# Fitting a nanobody to a DUF1652 surface

How does a binder cover exposed hydrophobic side chains without stranding the polar groups beside them? That was the problem posed by this site on a DUF1652 domain-containing protein. Its strands displayed valine, tryptophan and isoleucine, while a helical stretch placed an aspartate next to leucines, and an aspartate that loses its water needs other hydrogen-bond partners.

The target sequence: MNAPLRVNEALLIADHAFEPFQCVAWDAPNGTGELSLAVIDRTSTRIGAKQVSSRIYSDPAQWASLIEEVRAELCEKGYDLQPWSMPK

The starting nanobody: QVQLVESGGALVQPGGSLRLSCAASGRTSSILTVRWYRQAPGKEREWVAYINLQAGITLYEDSVKGRFTISRDDARNTVYLQMNSLKPEDTAVYYCAALVLEDDDLYDYWGQGTQVTVSS

A model of the two together, with the target as the first chain:
Amino acid sequence: MNAPLRVNEALLIADHAFEPFQCVAWDAPNGTGELSLAVIDRTSTRIGAKQVSSRIYSDPAQWASLIEEVRAELCEKGYDLQPWSMPK
Amino acid sequence: QVQLVESGGALVQPGGSLRLSCAASGRTSSILTVRWYRQAPGKEREWVAYINLQAGITLYEDSVKGRFTISRDDARNTVYLQMNSLKPEDTAVYYCAALVLEDDDLYDYWGQGTQVTVSS
Repeated sequence: MNAPLRVNEALLIADHAFEPFQCVAWDAPNGTGELSLAVIDRTSTRIGAKQVSSRIYSDPAQWASLIEEVRAELCEKGYDLQPWSMPK
Repeated sequence: QVQLVESGGALVQPGGSLRLSCAASGRTSSILTVRWYRQAPGKEREWVAYINLQAGITLYEDSVKGRFTISRDDARNTVYLQMNSLKPEDTAVYYCAALVLEDDDLYDYWGQGTQVTVSS
């Protein structure tokens, strides 16, 4: 049984998951508690973006699934990511 | 809304060390990442180092791994690049850049650059 992730824990996981690119997040402007997530390459181009509810990023299994989906999308576009797996 | 000033560039002999500073002012709480780039004469600018201020992750370009260290001093709103074991090929103007959140959008702010010269 895994405890829910705090937002800071979820962000640390995401930043590792998209190396060598930048991964940043901020509160969505709609005030719902959702996060805007962006992956940014070395030339400052936004190469990935998601808006994520706390239900997803606080659940380790759902967070891992979403991160793997974004990673697959970036790889399909030709971006080379470092190997990654969800921390235990 | 954010200003960056680099300092610490100098002339140094091979094998020497320097510490560069990237001092931020303005709306510094909105800074999400800081990166160092360098540009040698006649060459394209290249990325050197990165720190994610939200997560604390640091990353380095392969040729500087083990020699350069990026760090932060939140009390002074300053990011440092410690450069050890300097080589002539490290000669460049070094720039810091900050990724800043403004009104739900991301902007890059750049410093003016500081010259590092490594000469035997």

Residues are numbered sequentially along each chain, without an antibody scheme. At the start, the nanobody's CDR2 loop lay against the target's Leu12, Asp15 and His16, while CDR3 covered the target's Val24, Trp26 and Ile40. Each round mutated the best design so far and was judged against it. Nothing was measured: the structures were predicted, and every outcome came from comparing the computed interfaces.

## CDR3 and the hydrophobic strands

The first round tried L106V, and the design was predicted to bind far worse. The binder's Leu106 had rested against the target's Trp26 and Ile40, and with valine there the complex could not be modelled with confidence. Valine is shorter and branches closer to the backbone, so it probably could not fill the same space.

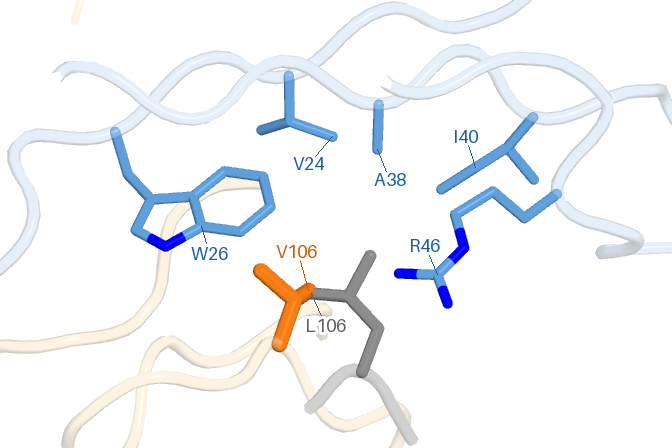
The L106V mutation, with the old side chain in gray, the new one in orange, and target residues including Trp26 and Ile40 in blue. Each close-up shows one of several predicted models, with close polar atoms joined by dashes; the text counts only contacts that most of the models share.

In round two, L99F ranked lower. The binder's Leu99 had touched Val24 and Ile40 on the target's strands. No reliable arrangement emerged for the mutant, so we can only infer that a rigid ring suited this spot less well.

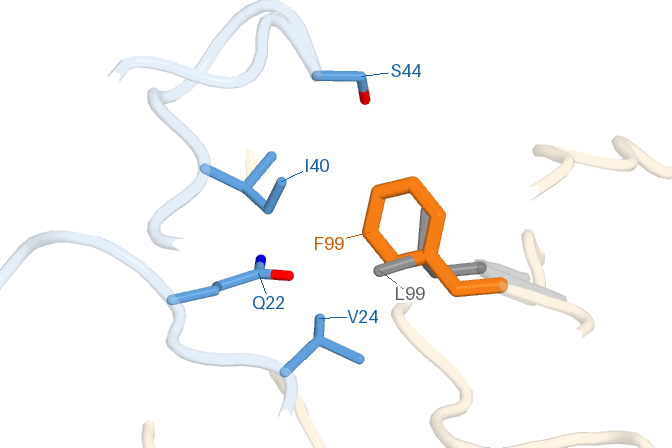
L99F beside the target's Gln22, Val24, Ile40 and Ser44.

Round three combined A55S with L106F and was computed to be highly unfavorable. The binder's Ala55 had met the target's Leu12 and Asp15, while its Leu106 had covered the target's Trp26 and Ile40. The mutant's placement was uncertain, and the loss could not be assigned to either mutation alone.

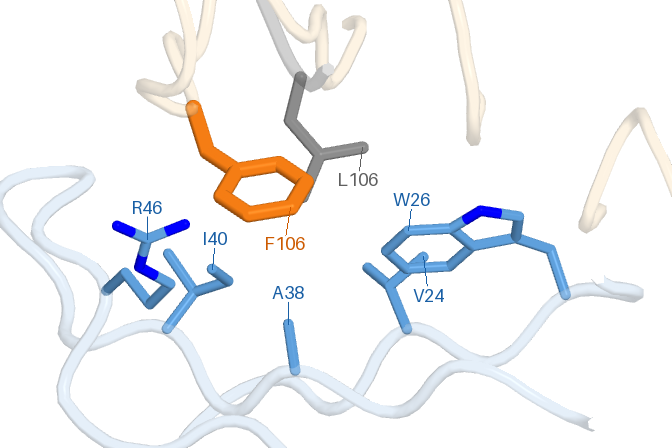
L106F among the target's Val24, Trp26 and Ile40.

## CDR2 and the surroundings of the target's Trp26

Round four paired I57T with D104N, and the design was predicted to bind far more tightly. Both mutations were carried forward. The binder's Ile57 had leaned on the target's Leu12, Asp15 and His16. Threonine gave up the leucine contact but added a hydrogen bond to Asp15, which the binder's Tyr50 now also pressed against.

In CDR3, Asn104 kept the aspartate's hydrogen bond to the target's Trp26 and its contact with Pro29. Putting a hydroxyl beside a carboxylate, in place of hydrocarbon, was a plausible source of the gain, but this round did not separate the mutations.

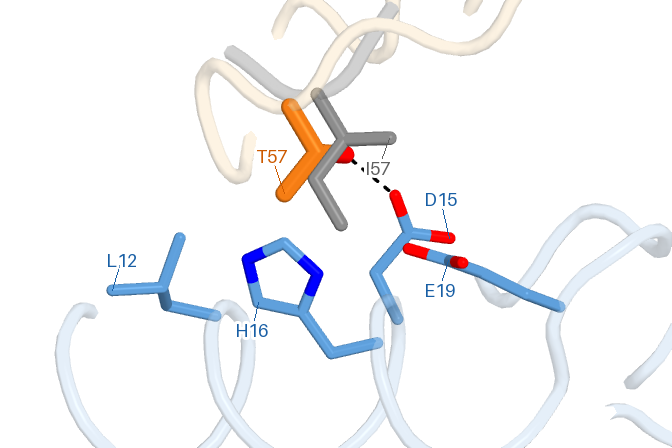
I57T near the target's Leu12, Asp15 and His16.

With L59Y and L106E, round five ranked far lower. The binder's Leu59 had lain against the target's Glu19 and Pro20, and its Leu106 against the target's Trp26 and Ile40. No trustworthy complex was obtained. Burying a glutamate on that hydrophobic patch would probably be costly, though the tyrosine may also have contributed.

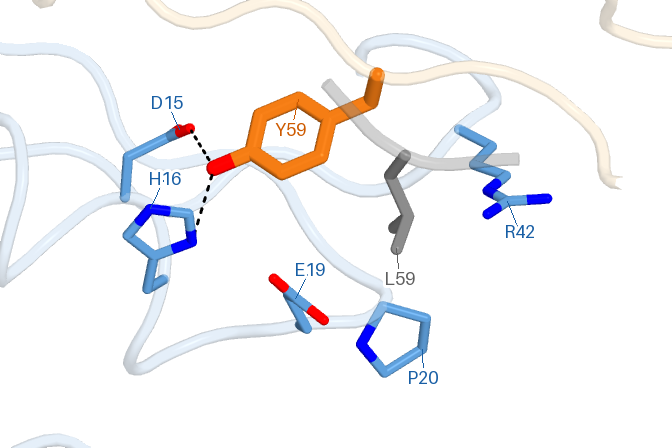
L59Y with the target's Glu19, Pro20 and neighboring residues.

Round six made L101F, and predicted binding was much weaker. Like the leucine before it, the binder's Phe101 touched the target's Trp26. Elsewhere, the binder's Asn104 lost the target's Pro29, while its Ala55 gained the target's Leu11. The ring may have displaced CDR3, but these modest shifts did not explain so large a drop.

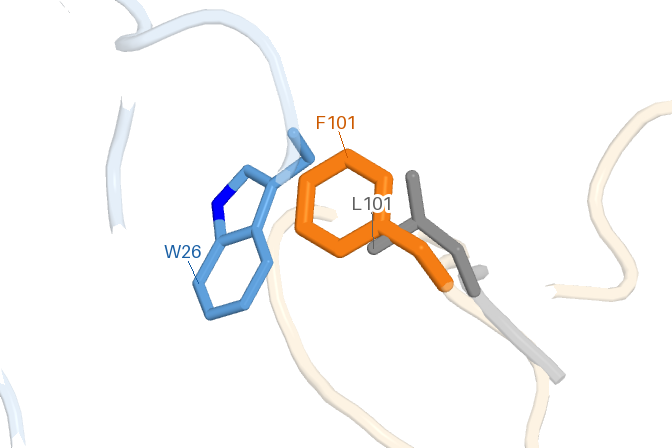
L101F next to the target's Trp26.

## CDR2 between helix and strand

The mutation in round seven, A55P, was computed to be strongly unfavorable. In the best design so far, the binder's Ala55 only grazed the target's Leu11, Leu12 and Asp15. The proline variant could not be placed reliably. Proline restricts the backbone and removes its amide hydrogen, which may have distorted the loop.

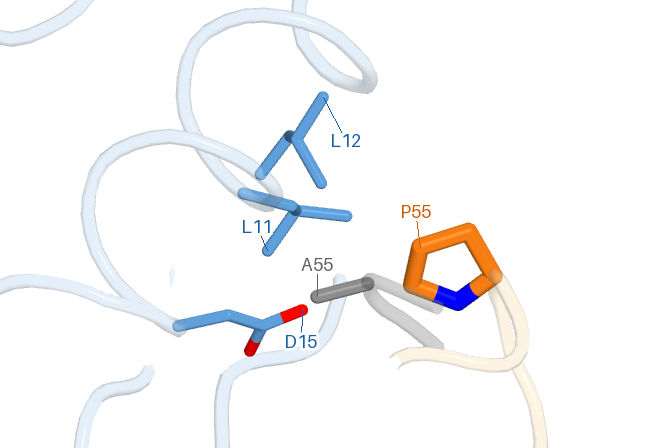
A55P beside the target's Leu11, Leu12 and Asp15.

Round eight tried Q54F, which was predicted to bind much worse. The binder's Gln54 had formed a hydrogen bond with the backbone of the target's Ala25. A phenylalanine side chain cannot make such a bond, although without a dependable structure that explanation remained an inference.

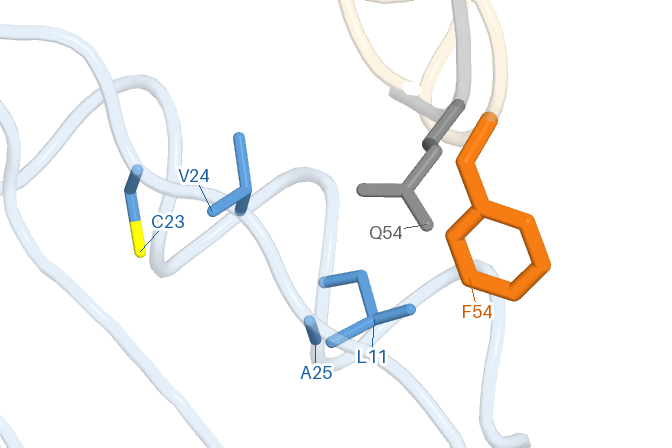
Q54F with the target's Leu11, Cys23, Val24 and Ala25.

In round nine, A55T ranked higher and was carried forward. Where alanine had hardly reached the helix, the binder's Thr55 settled against the target's Leu11, Leu12 and Asp15 and made a hydrogen bond to that aspartate. The binder's Tyr50 gave up its close packing there. Threonine seemed to suit this mixed surface, offering a methyl group to the leucines and a hydroxyl to the carboxylate.

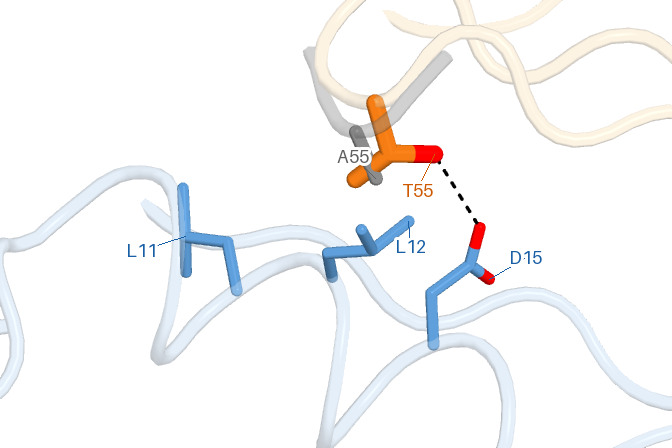
A55T alongside the target's Leu11, Leu12 and Asp15.

## The leucines of CDR3

Round ten introduced L101V, and the design was predicted to bind more weakly. The binder's Val101 still touched the target's Trp26, so the contacts gave no clear cause. Together with the phenylalanine result, this suggested that leucine's particular length and shape mattered.

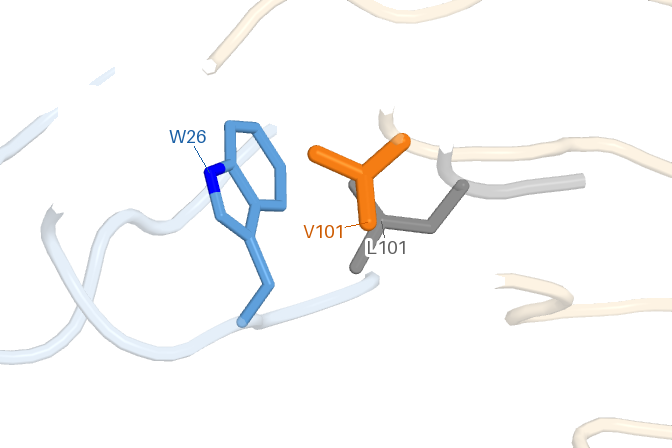
L101V beside the target's Trp26.

Round eleven applied L99F again, now to the best design so far, and it ranked lower. Here the binder's Leu99 had contacted the target's Val24, whereas phenylalanine met Ile40 instead. Neighboring residues gained some contacts, but the binder's Thr33 lost its hold on the target's Gln22, and its Tyr37 lost a hydrogen bond to the backbone of the target's Arg42. The ring apparently shifted how the nanobody sat.

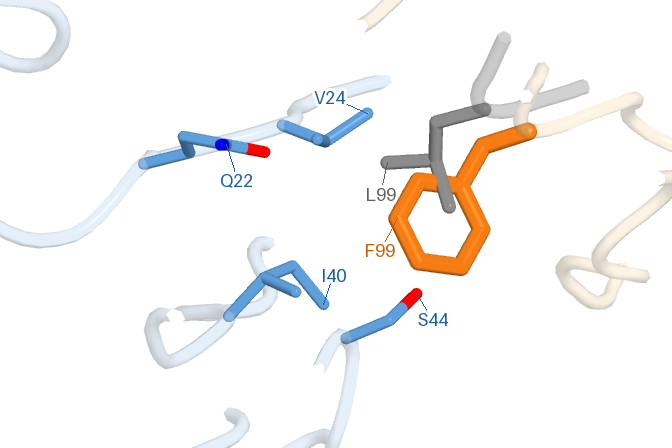
L99F among the target's Gln22, Val24, Ile40 and Ser44.

L99M, in round twelve, was computed to be unfavorable. Methionine also left the target's Val24, reaching Ile40 and Ser44. The binder's Thr33 again lost the target's Gln22, and its Leu59 slipped off the target's Pro20. Since a flexible chain and a ring both fell short, leucine's compact fit seemed more important than hydrophobicity alone.

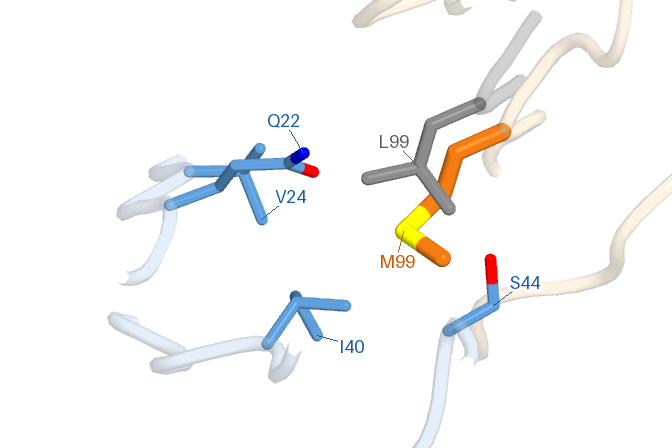
L99M near the target's Val24, Ile40 and Ser44.

## Hydrogen bonds across the interface

Round thirteen made T55F and ranked far lower. The binder's Phe55 still covered the target's Leu11, Leu12 and Asp15, but threonine's hydrogen bond was gone. So were those from the binder's Tyr50 to the target's Asp15, and from its Asn52 and Gln54 to the target's backbone at Cys23 and Ala25. The bulky ring probably pried CDR2 away from its polar partners.

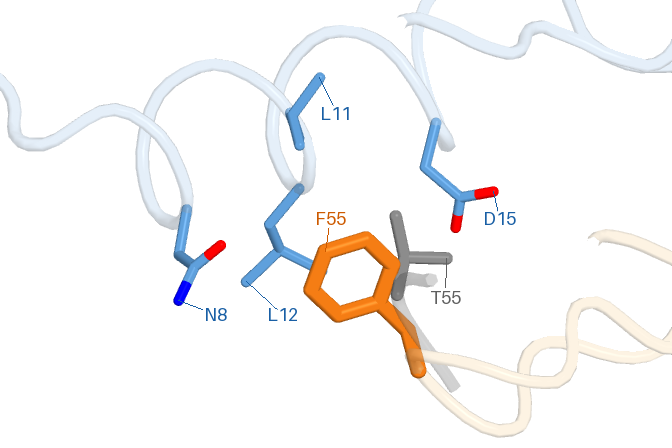
T55F with the target's Asn8, Leu11, Leu12 and Asp15.

After N104V in round fourteen, the design was predicted to bind worse. Valine preserved the contact with the target's Pro29 but lost the hydrogen bond to Trp26. The salt bridge between the binder's Asp105 and the target's Arg46 also disappeared, suggesting that a polar residue helped position this part of CDR3.

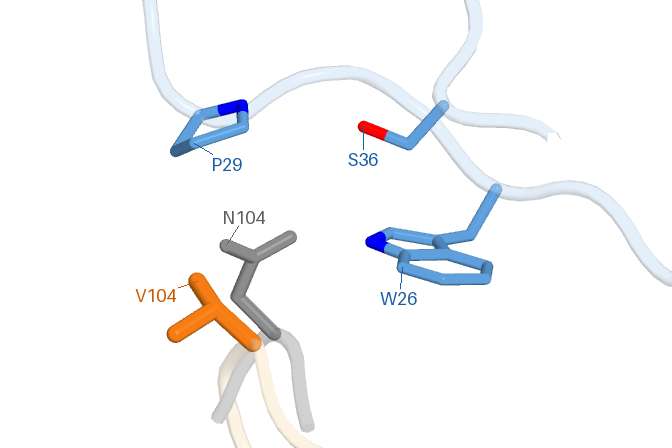
N104V near the target's Trp26, Pro29 and Ser36.

Round fifteen combined Y50L and Q54W, a pair computed to be unfavorable. The binder's Leu50 stayed against the target's Gln22 but could not hydrogen-bond to Asp15. The binder's Trp54 spread over the target's Leu11, Ala25 and Trp26, giving up glutamine's bond to the backbone. The added hydrophobic contact apparently did not repay the polar losses, though neither mutation was tested alone.

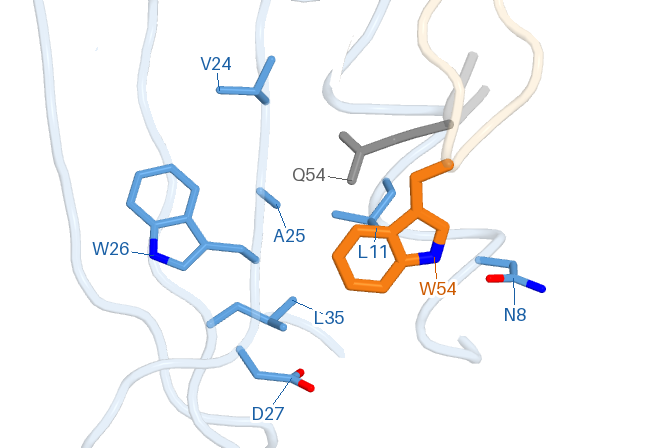
Q54W with target residues including Leu11, Ala25 and Trp26.

Round sixteen paired T33A with N104D and ranked about the same, so neither was kept. The binder's Ala33 lost threonine's hydrogen bond and contact with the target's Gln22, and merely brushed Val24. The binder's Asp104 preserved the interactions with the target's Trp26 and Pro29, while its Tyr50 switched hydrogen-bond partners from the target's Asp15 to the Cys23 backbone. Restoring aspartate with so little change hinted that I57T had mattered more in round four, although T33A could have masked an effect.

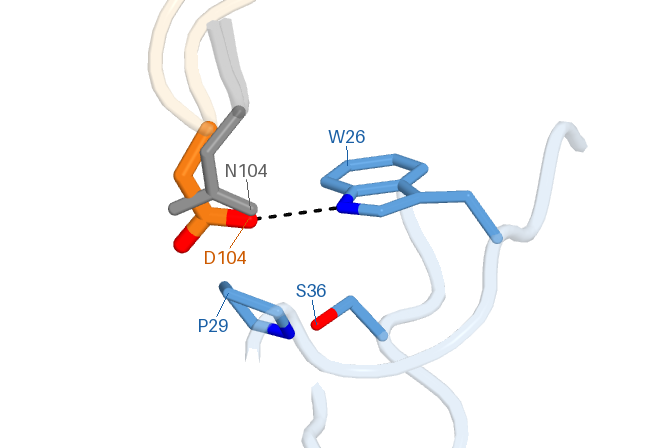
N104D beside the target's Trp26, Pro29 and Ser36.

## The whole interface

The best design overall came from round nine and carried A55T, I57T and D104N. It was predicted to bind far better than the start, with moderate confidence in the modelled interface.

Its sequence: QVQLVESGGALVQPGGSLRLSCAASGRTSSILTVRWYRQAPGKEREWVAYINLQTGTTLYEDSVKGRFTISRDDARNTVYLQMNSLKPEDTAVYYCAALVLEDNDLYDYWGQGTQVTVSS

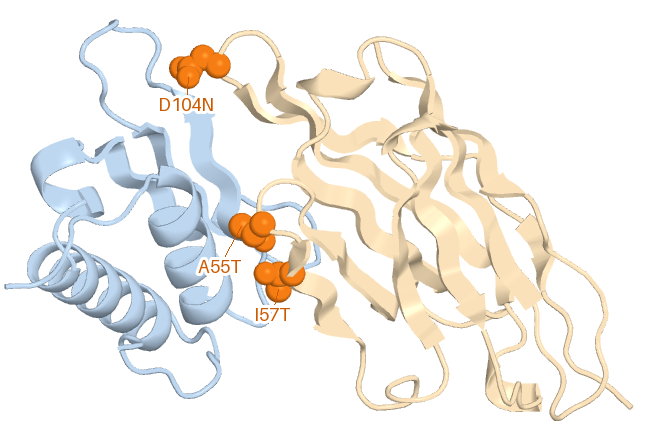
The final complex, with the target in pale blue, the binder in pale orange, and side chains that differ from the start as orange spheres.

So what did this target want from a binder? At the helix, the predictions favored small side chains able to hydrogen-bond: threonines at binder positions 55 and 57, joining Tyr50 and Asn52 around the target's Asp15. They also favored keeping the binder's Gln54 for its bond to the target's backbone.

Over the target's Val24, Trp26 and Ile40, they favored leucine at binder positions 99, 101 and 106. Beside that patch, binder position 104 suited asparagine, and probably aspartate, as a partner for the target's Trp26, with the binder's Asp105 bridging to the target's Arg46.

The predictions argued against proline or phenylalanine at binder position 55, aromatic rings at 54, valine at 104, and smaller or bulkier replacements for the CDR3 leucines. In short, they favored closely fitting leucines over the strands and compact polar partners around the target's aspartate.